Mutational analysis of a minibinder against large ribosomal subunit protein uL6

The binding site on large ribosomal subunit protein uL6 posed a problem of mixed chemistry: its leucine, valine and methionine side chains lay among charged and polar ones. A binder had to cover the greasy patches without depriving their polar neighbours of partners. All structures and binding effects below were computed, and would require experimental confirmation.

Target sequence: MSRIGKQPITVPAKVQITINGSSISVKGPKGELSRELPSEVSVVQEGDILTVSRQDDSRVCRQMHGLSRSLVSNMVEGVSQGFQRKLQLQGVGYRAQVKGKDLVLNVGYSHPVEITPPDGVQFAIEDKGLTIVVTGYNKEVVGNITAKIRAVRPPEPYKGKGIRHENEVVRRKAGKAGKGGKK

Starting binder, a 68-residue helical design: ERFYNTAAVLALYDLLVAVLNFPPGMTEEEKEAARQRLRDVFDEKAQYMTPEEAEEMREFIEAIFARN

The two are predicted to dock like this:
């Protein structure tokens, strides 16, 4: 058995695949994505299975094969189930809210920071303005906007104030901070 | 496979494809511009990769450049 065909991609019933030459397009309930694939790989649909194959076993073909399979798998998952990331606010008076579709951050600046979602992304708020939920069908876009939001006020090392990823560990500077923090 | 690292790799995909097989008629200036775009974005995204991932990706990029 060839490892080329390992990990075939199961296509959910509500996802439509269009393969036109080197182009693949996936359409599902959450959105539509398309990508141009290099000639070193090919994608074939048989029933509800997508298989990504490579032209040969050269290093370039093996690496593009792995990247292309992961990309196509993410495209299918994104348009069917979607991707979600959460950010958490830490700090007295820090708050996030949604105004229309825009995210509004009050995170210690003299003015609120407004961020417009890119296409295919939605913002939601949980925990009374302390948790930002970012949802979208494009894994790259969700990751990029999530990083942009965190960058507005990254966690600082003393009290951990800022915006962090949900499972991010923020190392605080050690020392005599137990007496009420840095003077 | 962490979401953050996958996003960094996906940001390079189209740039990798663009330099893998240049279309006929592309000038050397255009080819070098495409290579430089990939280098610039890789340098930016490498900070979101583990050192091992970044080195593996760097070696891959150089292998593509040597092929052309």
């Amino acid at each position: 058995m060839s490892r080329i065909g390992k990990q075939p991609i199961t296509v959910p019933a509500k996802v439509q695949i269009t393969i036109n030459g080197s182009s693949i397009s996936v359409k599902g309930p959450k959105g539509e994505l398309s990508r141009e694939l290099p000639s070193e790989v090919s994608v074939v649909q048989e029933g509800d299975i997508l298989t990504v194959s490579r032209q040969d076993d050269s290093r370039v073909c093996r690496q593009m094969h792995g990247l292309s399979r992961s990309l196509v798998s993410n495209m299918v998952e994104g348009v069917s189930q979607g991707f979600q990331r959460k950010l958490q606010l830490q700090g007295v008076g820090y708050r996030a809210q949604v105004k229309g579709k825009d995210l509004v951050l009050n995170v210690g600046y003299s003015h609120p920071v407004e961020i417009t979602p890119p296409d295919g992304v939605q913002f939601a708020i949980e925990d009374k303005g302390l948790t930002i939920v970012v949802t979208g069908y494009n894994k790259e876009v969700v990751g990029n906007i999530t990083a942009k939001i965190r960058a507005v006020r990254p966690p600082e090392p003393y009290k951990g104030k800022g915006i962090r990823h949900e499972n991010e560990v923020v190392r605080r500077k050690a020392g005599k901070a137990g007496k009420g923090g840095k003077k | 496979e962490r979401f953050y690292n996958t996003a960094a790799v996906l940001a390079l995909y189209d740039l990798l494809v663009a330099v893998l097989n240049f279309p006929p008629g592309m000038t050397e200036e255009e080819k070098e511009a495409a290579r430089q775009r990939l280098r610039d974005v890789f340098d930016e995204k490498a900070q979101y990769m583990t050192p091992e991932e970044a080195e593996e990706m760097r070696e891959f990029i150089e292998a593509i450049f040597a092929r052309n």

Each candidate was made from, and compared with, the best design so far, termed the incumbent. Mutated residues belong to the binder, and the partners they contact to the target.

(1) Tyr13Phe altered a helix 1 residue that lay against target Leu37, Met64, Leu67, Ser68 and Leu71 and hydrogen-bonded to Ser68. With this mutation, binding was predicted to be poorer, and the starting design remained the incumbent. Phenylalanine kept the packing but lost the hydrogen bond, suggesting that the hydroxyl served a polar partner within this greasy patch.

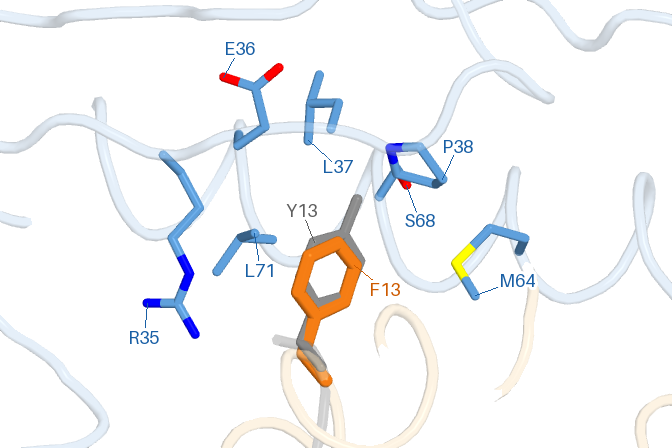
Tyr13Phe near target Leu37, Met64, Ser68 and Leu71, with the old side chain gray, the new one orange and target residues blue. The close-ups each come from a single predicted structure, whose polar contacts are dashed; a bond that most other predictions lack is treated as absent in the text.

(2) Asn21Phe changed a loop residue hydrogen-bonded to target Ser39 and Glu40, while Phe60Tyr changed a helix 3 residue resting on Val60, Gln63 and Met64. The pair was predicted to be strongly detrimental to binding and was discarded. No reliable binding geometry emerged. Lost hydrogen bonds or a poorly accommodated hydroxyl could have been responsible.

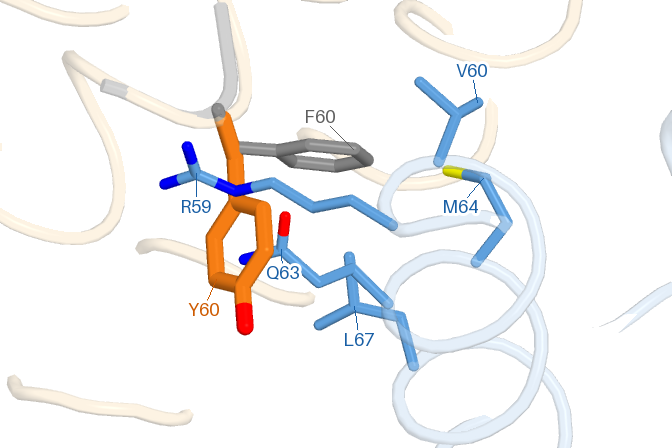
Phe60Tyr, superposed on the earlier pose, near target Val60, Gln63 and Met64.

(3) Leu10Asp, at a helix 1 contact with target Leu71, was combined with Phe60Tyr. With both, engagement was expected to be severely impaired, and neither was kept. The model gave no dependable placement. Burying a carboxylate against leucine is usually costly, although Phe60Tyr, shared with the previous candidate, might also have explained the result.

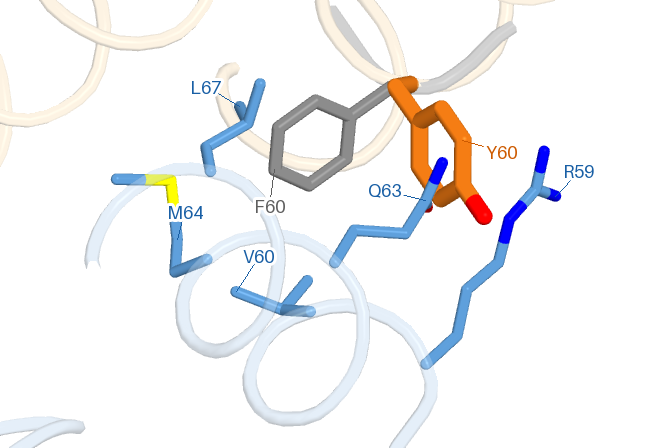
Phe60Tyr, overlaid on the earlier pose, beside target Val60, Met64 and Leu67.

(4) Val17Tyr and Leu20Arg replaced helix 1 residues that covered target Pro38, with Leu20 also touching Glu40. Predicted binding was much poorer, leaving the incumbent unchanged. The complex could not be modelled with confidence; the larger, more polar side chains may have fitted badly over the proline.

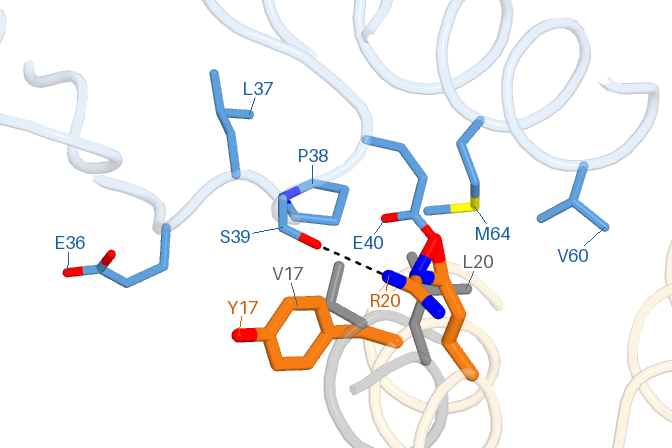
Val17Tyr and Leu20Arg around target Pro38, Ser39 and Glu40.

(5) Leu10Met and Phe60Leu changed the residues lying against target Leu71 and against Val60, Gln63 and Met64, respectively. Together they were predicted to benefit binding, and this candidate became the incumbent. Met10 reached Leu67 and Glu140 as well as Leu71, while Leu60 retained Gln63 and Met64. Flexible methionine may have filled the surface better, but neither mutation was tested alone.

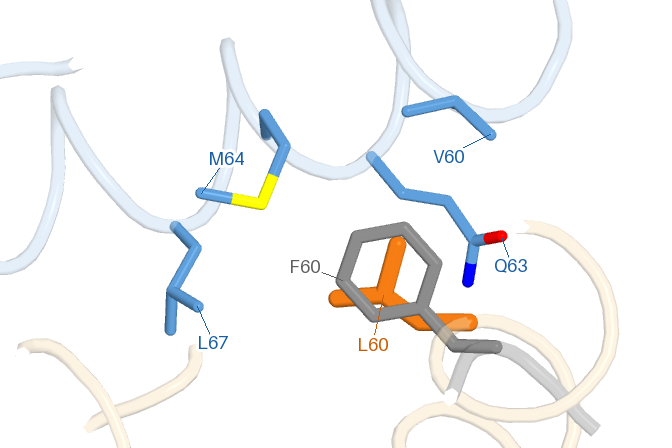
Phe60Leu beside target Val60, Gln63, Met64 and Leu67.

(6) Ala7His enlarged a helix 1 residue that only grazed target Lys139, Glu140 and Gly143, and Tyr13Ile replaced the ring bonded to Ser68. Engagement was expected to be greatly impaired, so the incumbent stood. No credible pose was found. Histidine may have crowded the target helix, and isoleucine lacked tyrosine's reach and hydroxyl.

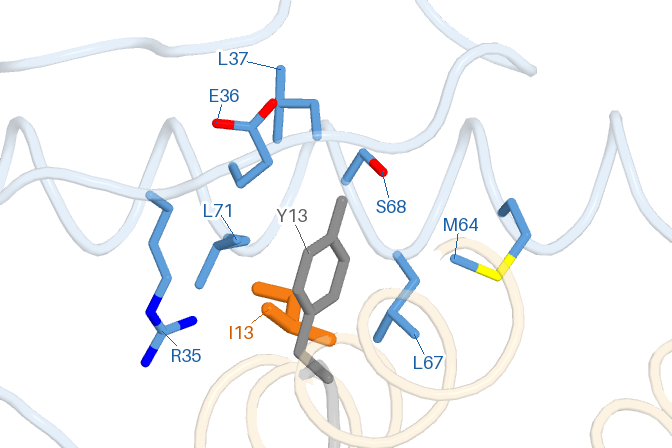
Tyr13Ile, superposed on the earlier pose, among target Leu37, Met64, Ser68 and Leu71.

(7) Asp14Ile changed the helix 1 neighbour of target Arg35, and Leu60Ala shortened the contact with Gln63 and Met64. Binding was likely to be far poorer, and both were dropped. The binder's placement became uncertain, plausibly because charge complementarity and hydrophobic bulk were removed together.

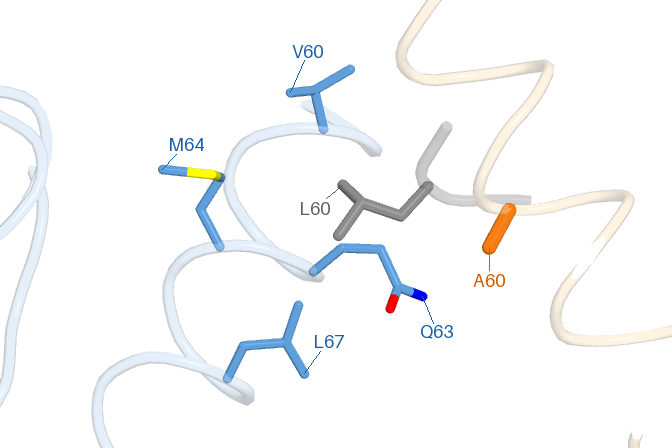
Leu60Ala near target Val60, Gln63 and Met64.

(8) Glu56Leu altered a helix 3 residue with a backbone hydrogen bond to target Gln63, while Leu60Ser altered its neighbour on Gln63 and Met64. The combination was computed to be highly detrimental and was set aside. No trustworthy complex resulted. A backbone bond need not depend on the side chain, but serine probably covered Met64 poorly.

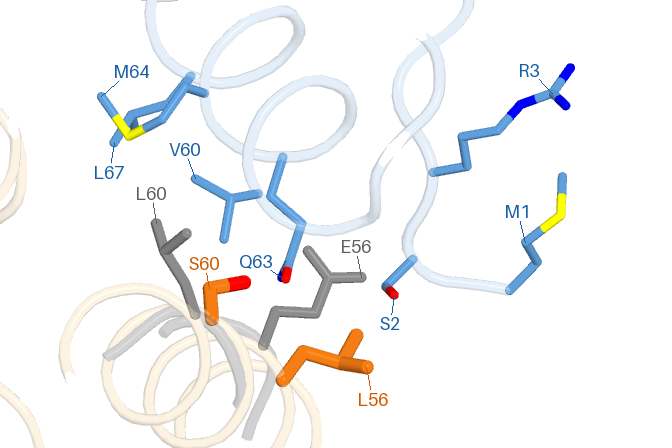
Glu56Leu and Leu60Ser, overlaid on the earlier pose, near target Arg3, Gln63 and Met64.

(9) Tyr13Gln and Leu60Gln replaced residues that both touched target Met64, the former also bonding to Ser68. Modelled engagement was severely impaired, and the incumbent was retained. The binding geometry was unresolved. Glutamine can form hydrogen bonds, but was presumably too polar to cover this hydrophobic surface.

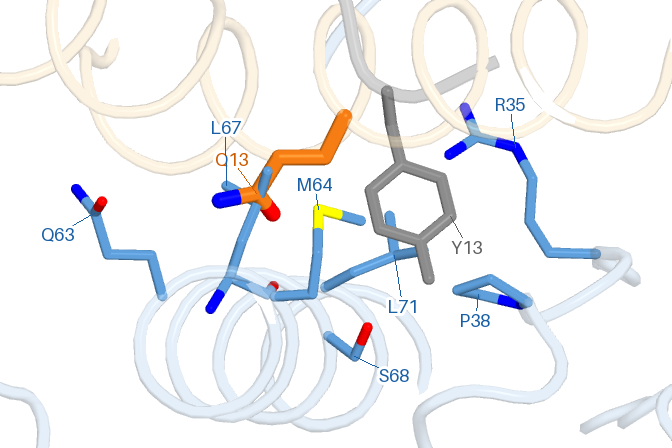
Tyr13Gln, superposed on the earlier pose, near target Met64, Leu67, Ser68 and Leu71.

(10) Ala11Ser, in helix 1, and Ala63Asp, in helix 3, changed residues in marginal contact with target Glu140 and with Arg59 and Val60, respectively. Binding was predicted to be better, and both were carried forward. Asp63 formed a salt bridge with Arg59, whereas Ser11 only brushed Glu140 and Asn144. Binder Leu16, Leu20 and Asn21 also gained packing. The charge pair was a plausible, though unisolated, cause.

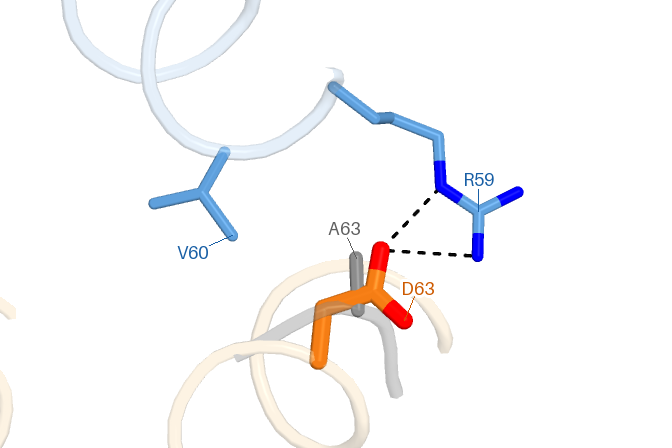
Ala63Asp beside target Arg59 and Val60.

(11) Thr6Asp changed a helix 1 residue that scarcely reached target Lys139. It was predicted to be beneficial and joined the incumbent. Asp6 formed a salt bridge with Lys139 and a hydrogen bond with Asn74. Binder Tyr4 gained Gly143 and Thr146, although the packing just acquired by Leu16, Leu20 and Asn21 was lost. The gain was attributable to this mutation, probably because the carboxylate suited both polar partners.

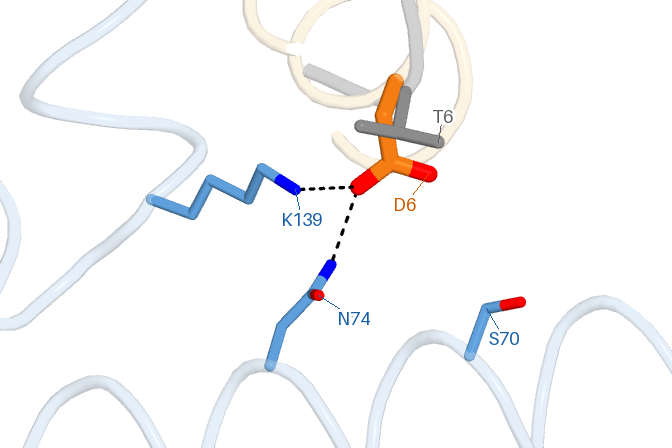
Thr6Asp among target Ser70, Asn74 and Lys139.

(12) Tyr4Asn replaced a helix 1 ring lying on target Arg85, Gly143, Thr146 and His165; Met10His replaced the contact with Leu67, Ser70, Leu71 and Glu140. Engagement was expected to be impaired, and the pair was not adopted. His10 hydrogen-bonded to Ser70, Asn74 and, through backbone, Arg35, but left Leu67. Asn4 made only glancing contacts, and binder Asp6 lost its bond to Asn74. The new hydrogen bonds apparently did not offset these losses.

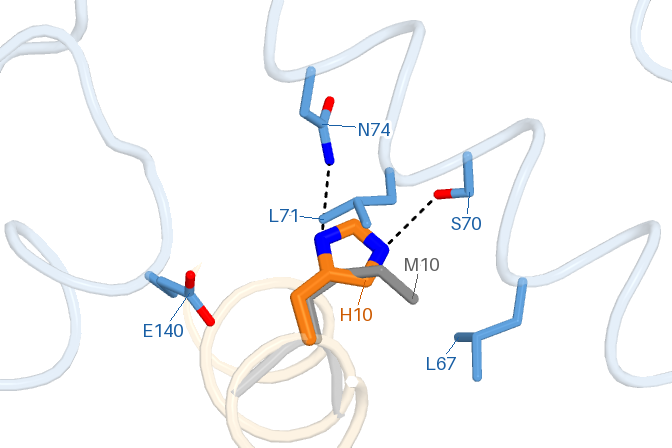
Met10His near target Leu67, Ser70, Leu71 and Asn74.

(13) Phe3Glu changed a helix 1 ring nestled against target Phe83, Arg85, Lys139 and Val142, while Lys45Phe changed a helix 2 residue hydrogen-bonded to Asn144. Predicted binding was much poorer, so the incumbent stayed. Neither new residue held a persistent contact, and binder Tyr4 and Asp6 also lost interactions. Despite the basic residues nearby, glutamate seemed a poor substitute for a hydrophobic ring.

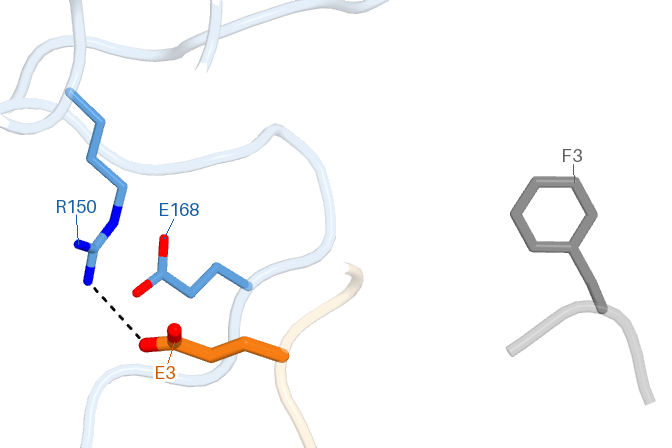
Phe3Glu, with the old binder superposed on the new pose, shown with target Arg150 and Glu168.

(14) Phe3Tyr and Met10Tyr altered the contacts centred on target Phe83 and Val142 and on Leu67 and Leu71, respectively. They were predicted to be strongly detrimental and were discarded. Tyr10 kept both leucines and made backbone-mediated hydrogen bonds with Arg35 and Leu67, but Tyr3 merely skimmed Arg85, and binder Tyr4 lost much of its packing. Either tyrosine may have displaced the start of helix 1.

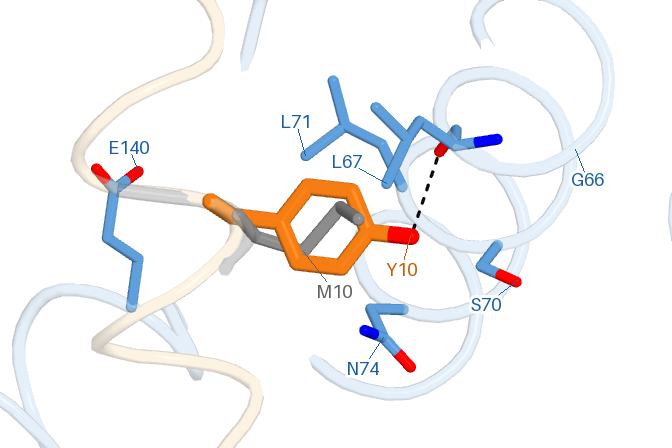
Met10Tyr near target Leu67, Ser70, Leu71 and Glu140.

(15) Ala7Arg replaced the small residue facing target Lys139, Glu140 and Gly143, and Asp14Glu lengthened the salt-bridge partner of Arg35. Engagement was expected to be greatly impaired, and neither was retained. Glu14 preserved the bridge and Arg7 lay against Gly143 and Asn144, but binder Phe3 lost Phe83, and Tyr4 lost Arg85 and Gly143. As with histidine, bulk at position 7 may have pushed the helices apart.

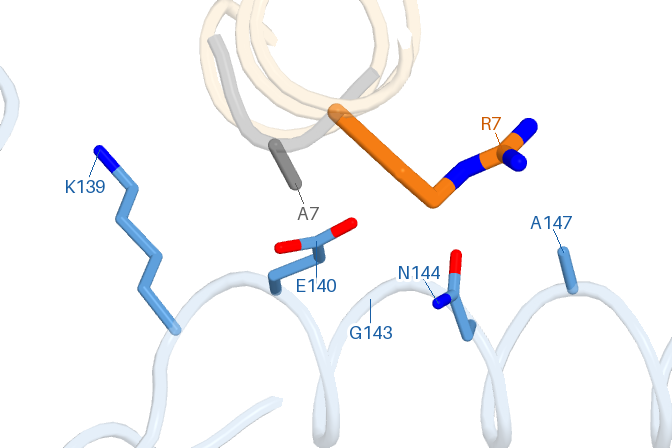
Ala7Arg facing target Glu140, Gly143 and Asn144.

(16) Tyr13Leu replaced the ring that spanned target Leu37, Met64, Leu67 and Leu71 and bonded to Ser68. Binding was predicted to be far poorer, and the incumbent stood. No reliable pose was obtained. Since phenylalanine had cost less, the ring itself appeared to matter in addition to its hydroxyl.

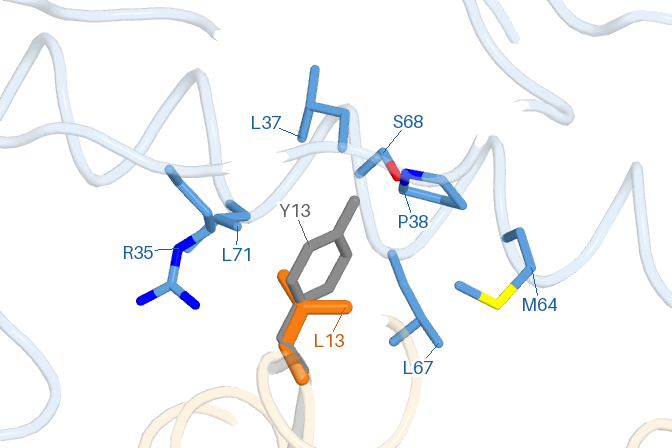
Tyr13Leu among target Leu37, Met64, Leu67, Ser68 and Leu71.

The best design overall was candidate 11, carrying Thr6Asp, Leu10Met, Ala11Ser, Phe60Leu and Ala63Asp. Its interface was modelled with confidence, and it was predicted to bind far better than the starting design.

Final sequence: ERFYNDAAVMSLYDLLVAVLNFPPGMTEEEKEAARQRLRDVFDEKAQYMTPEEAEEMRELIEDIFARN

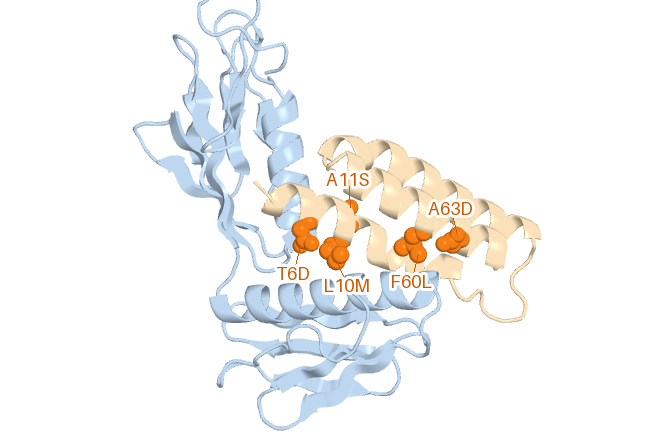
The final complex, with the target pale blue, the binder pale orange and side chains differing from the start as orange spheres.

The predictions favored a hydrophobic centre flanked by matched polar groups. On the binder, they favored tyrosine at position 13, covering the target's leucines and Met64 while bonding to Ser68, with methionine at 10 and leucine at 60 alongside. Phe3 and Tyr4 supplied aromatic packing around target Phe83, Val142 and His165, and Val17 and Leu20 covered Pro38. At the rim, acidic binder residues 6, 14 and 63 complemented target Lys139, Arg35 and Arg59, while binder Asn21 and Arg67 met Glu40.

The predictions disfavored replacing Tyr13, enlarging Ala7, shrinking Tyr4, and placing polar side chains at binder positions 3, 10 or 60, or alanine at 60. Only the conclusions for positions 6 and 13 rested on single mutations; the others were inferred from paired mutations or modelled contacts.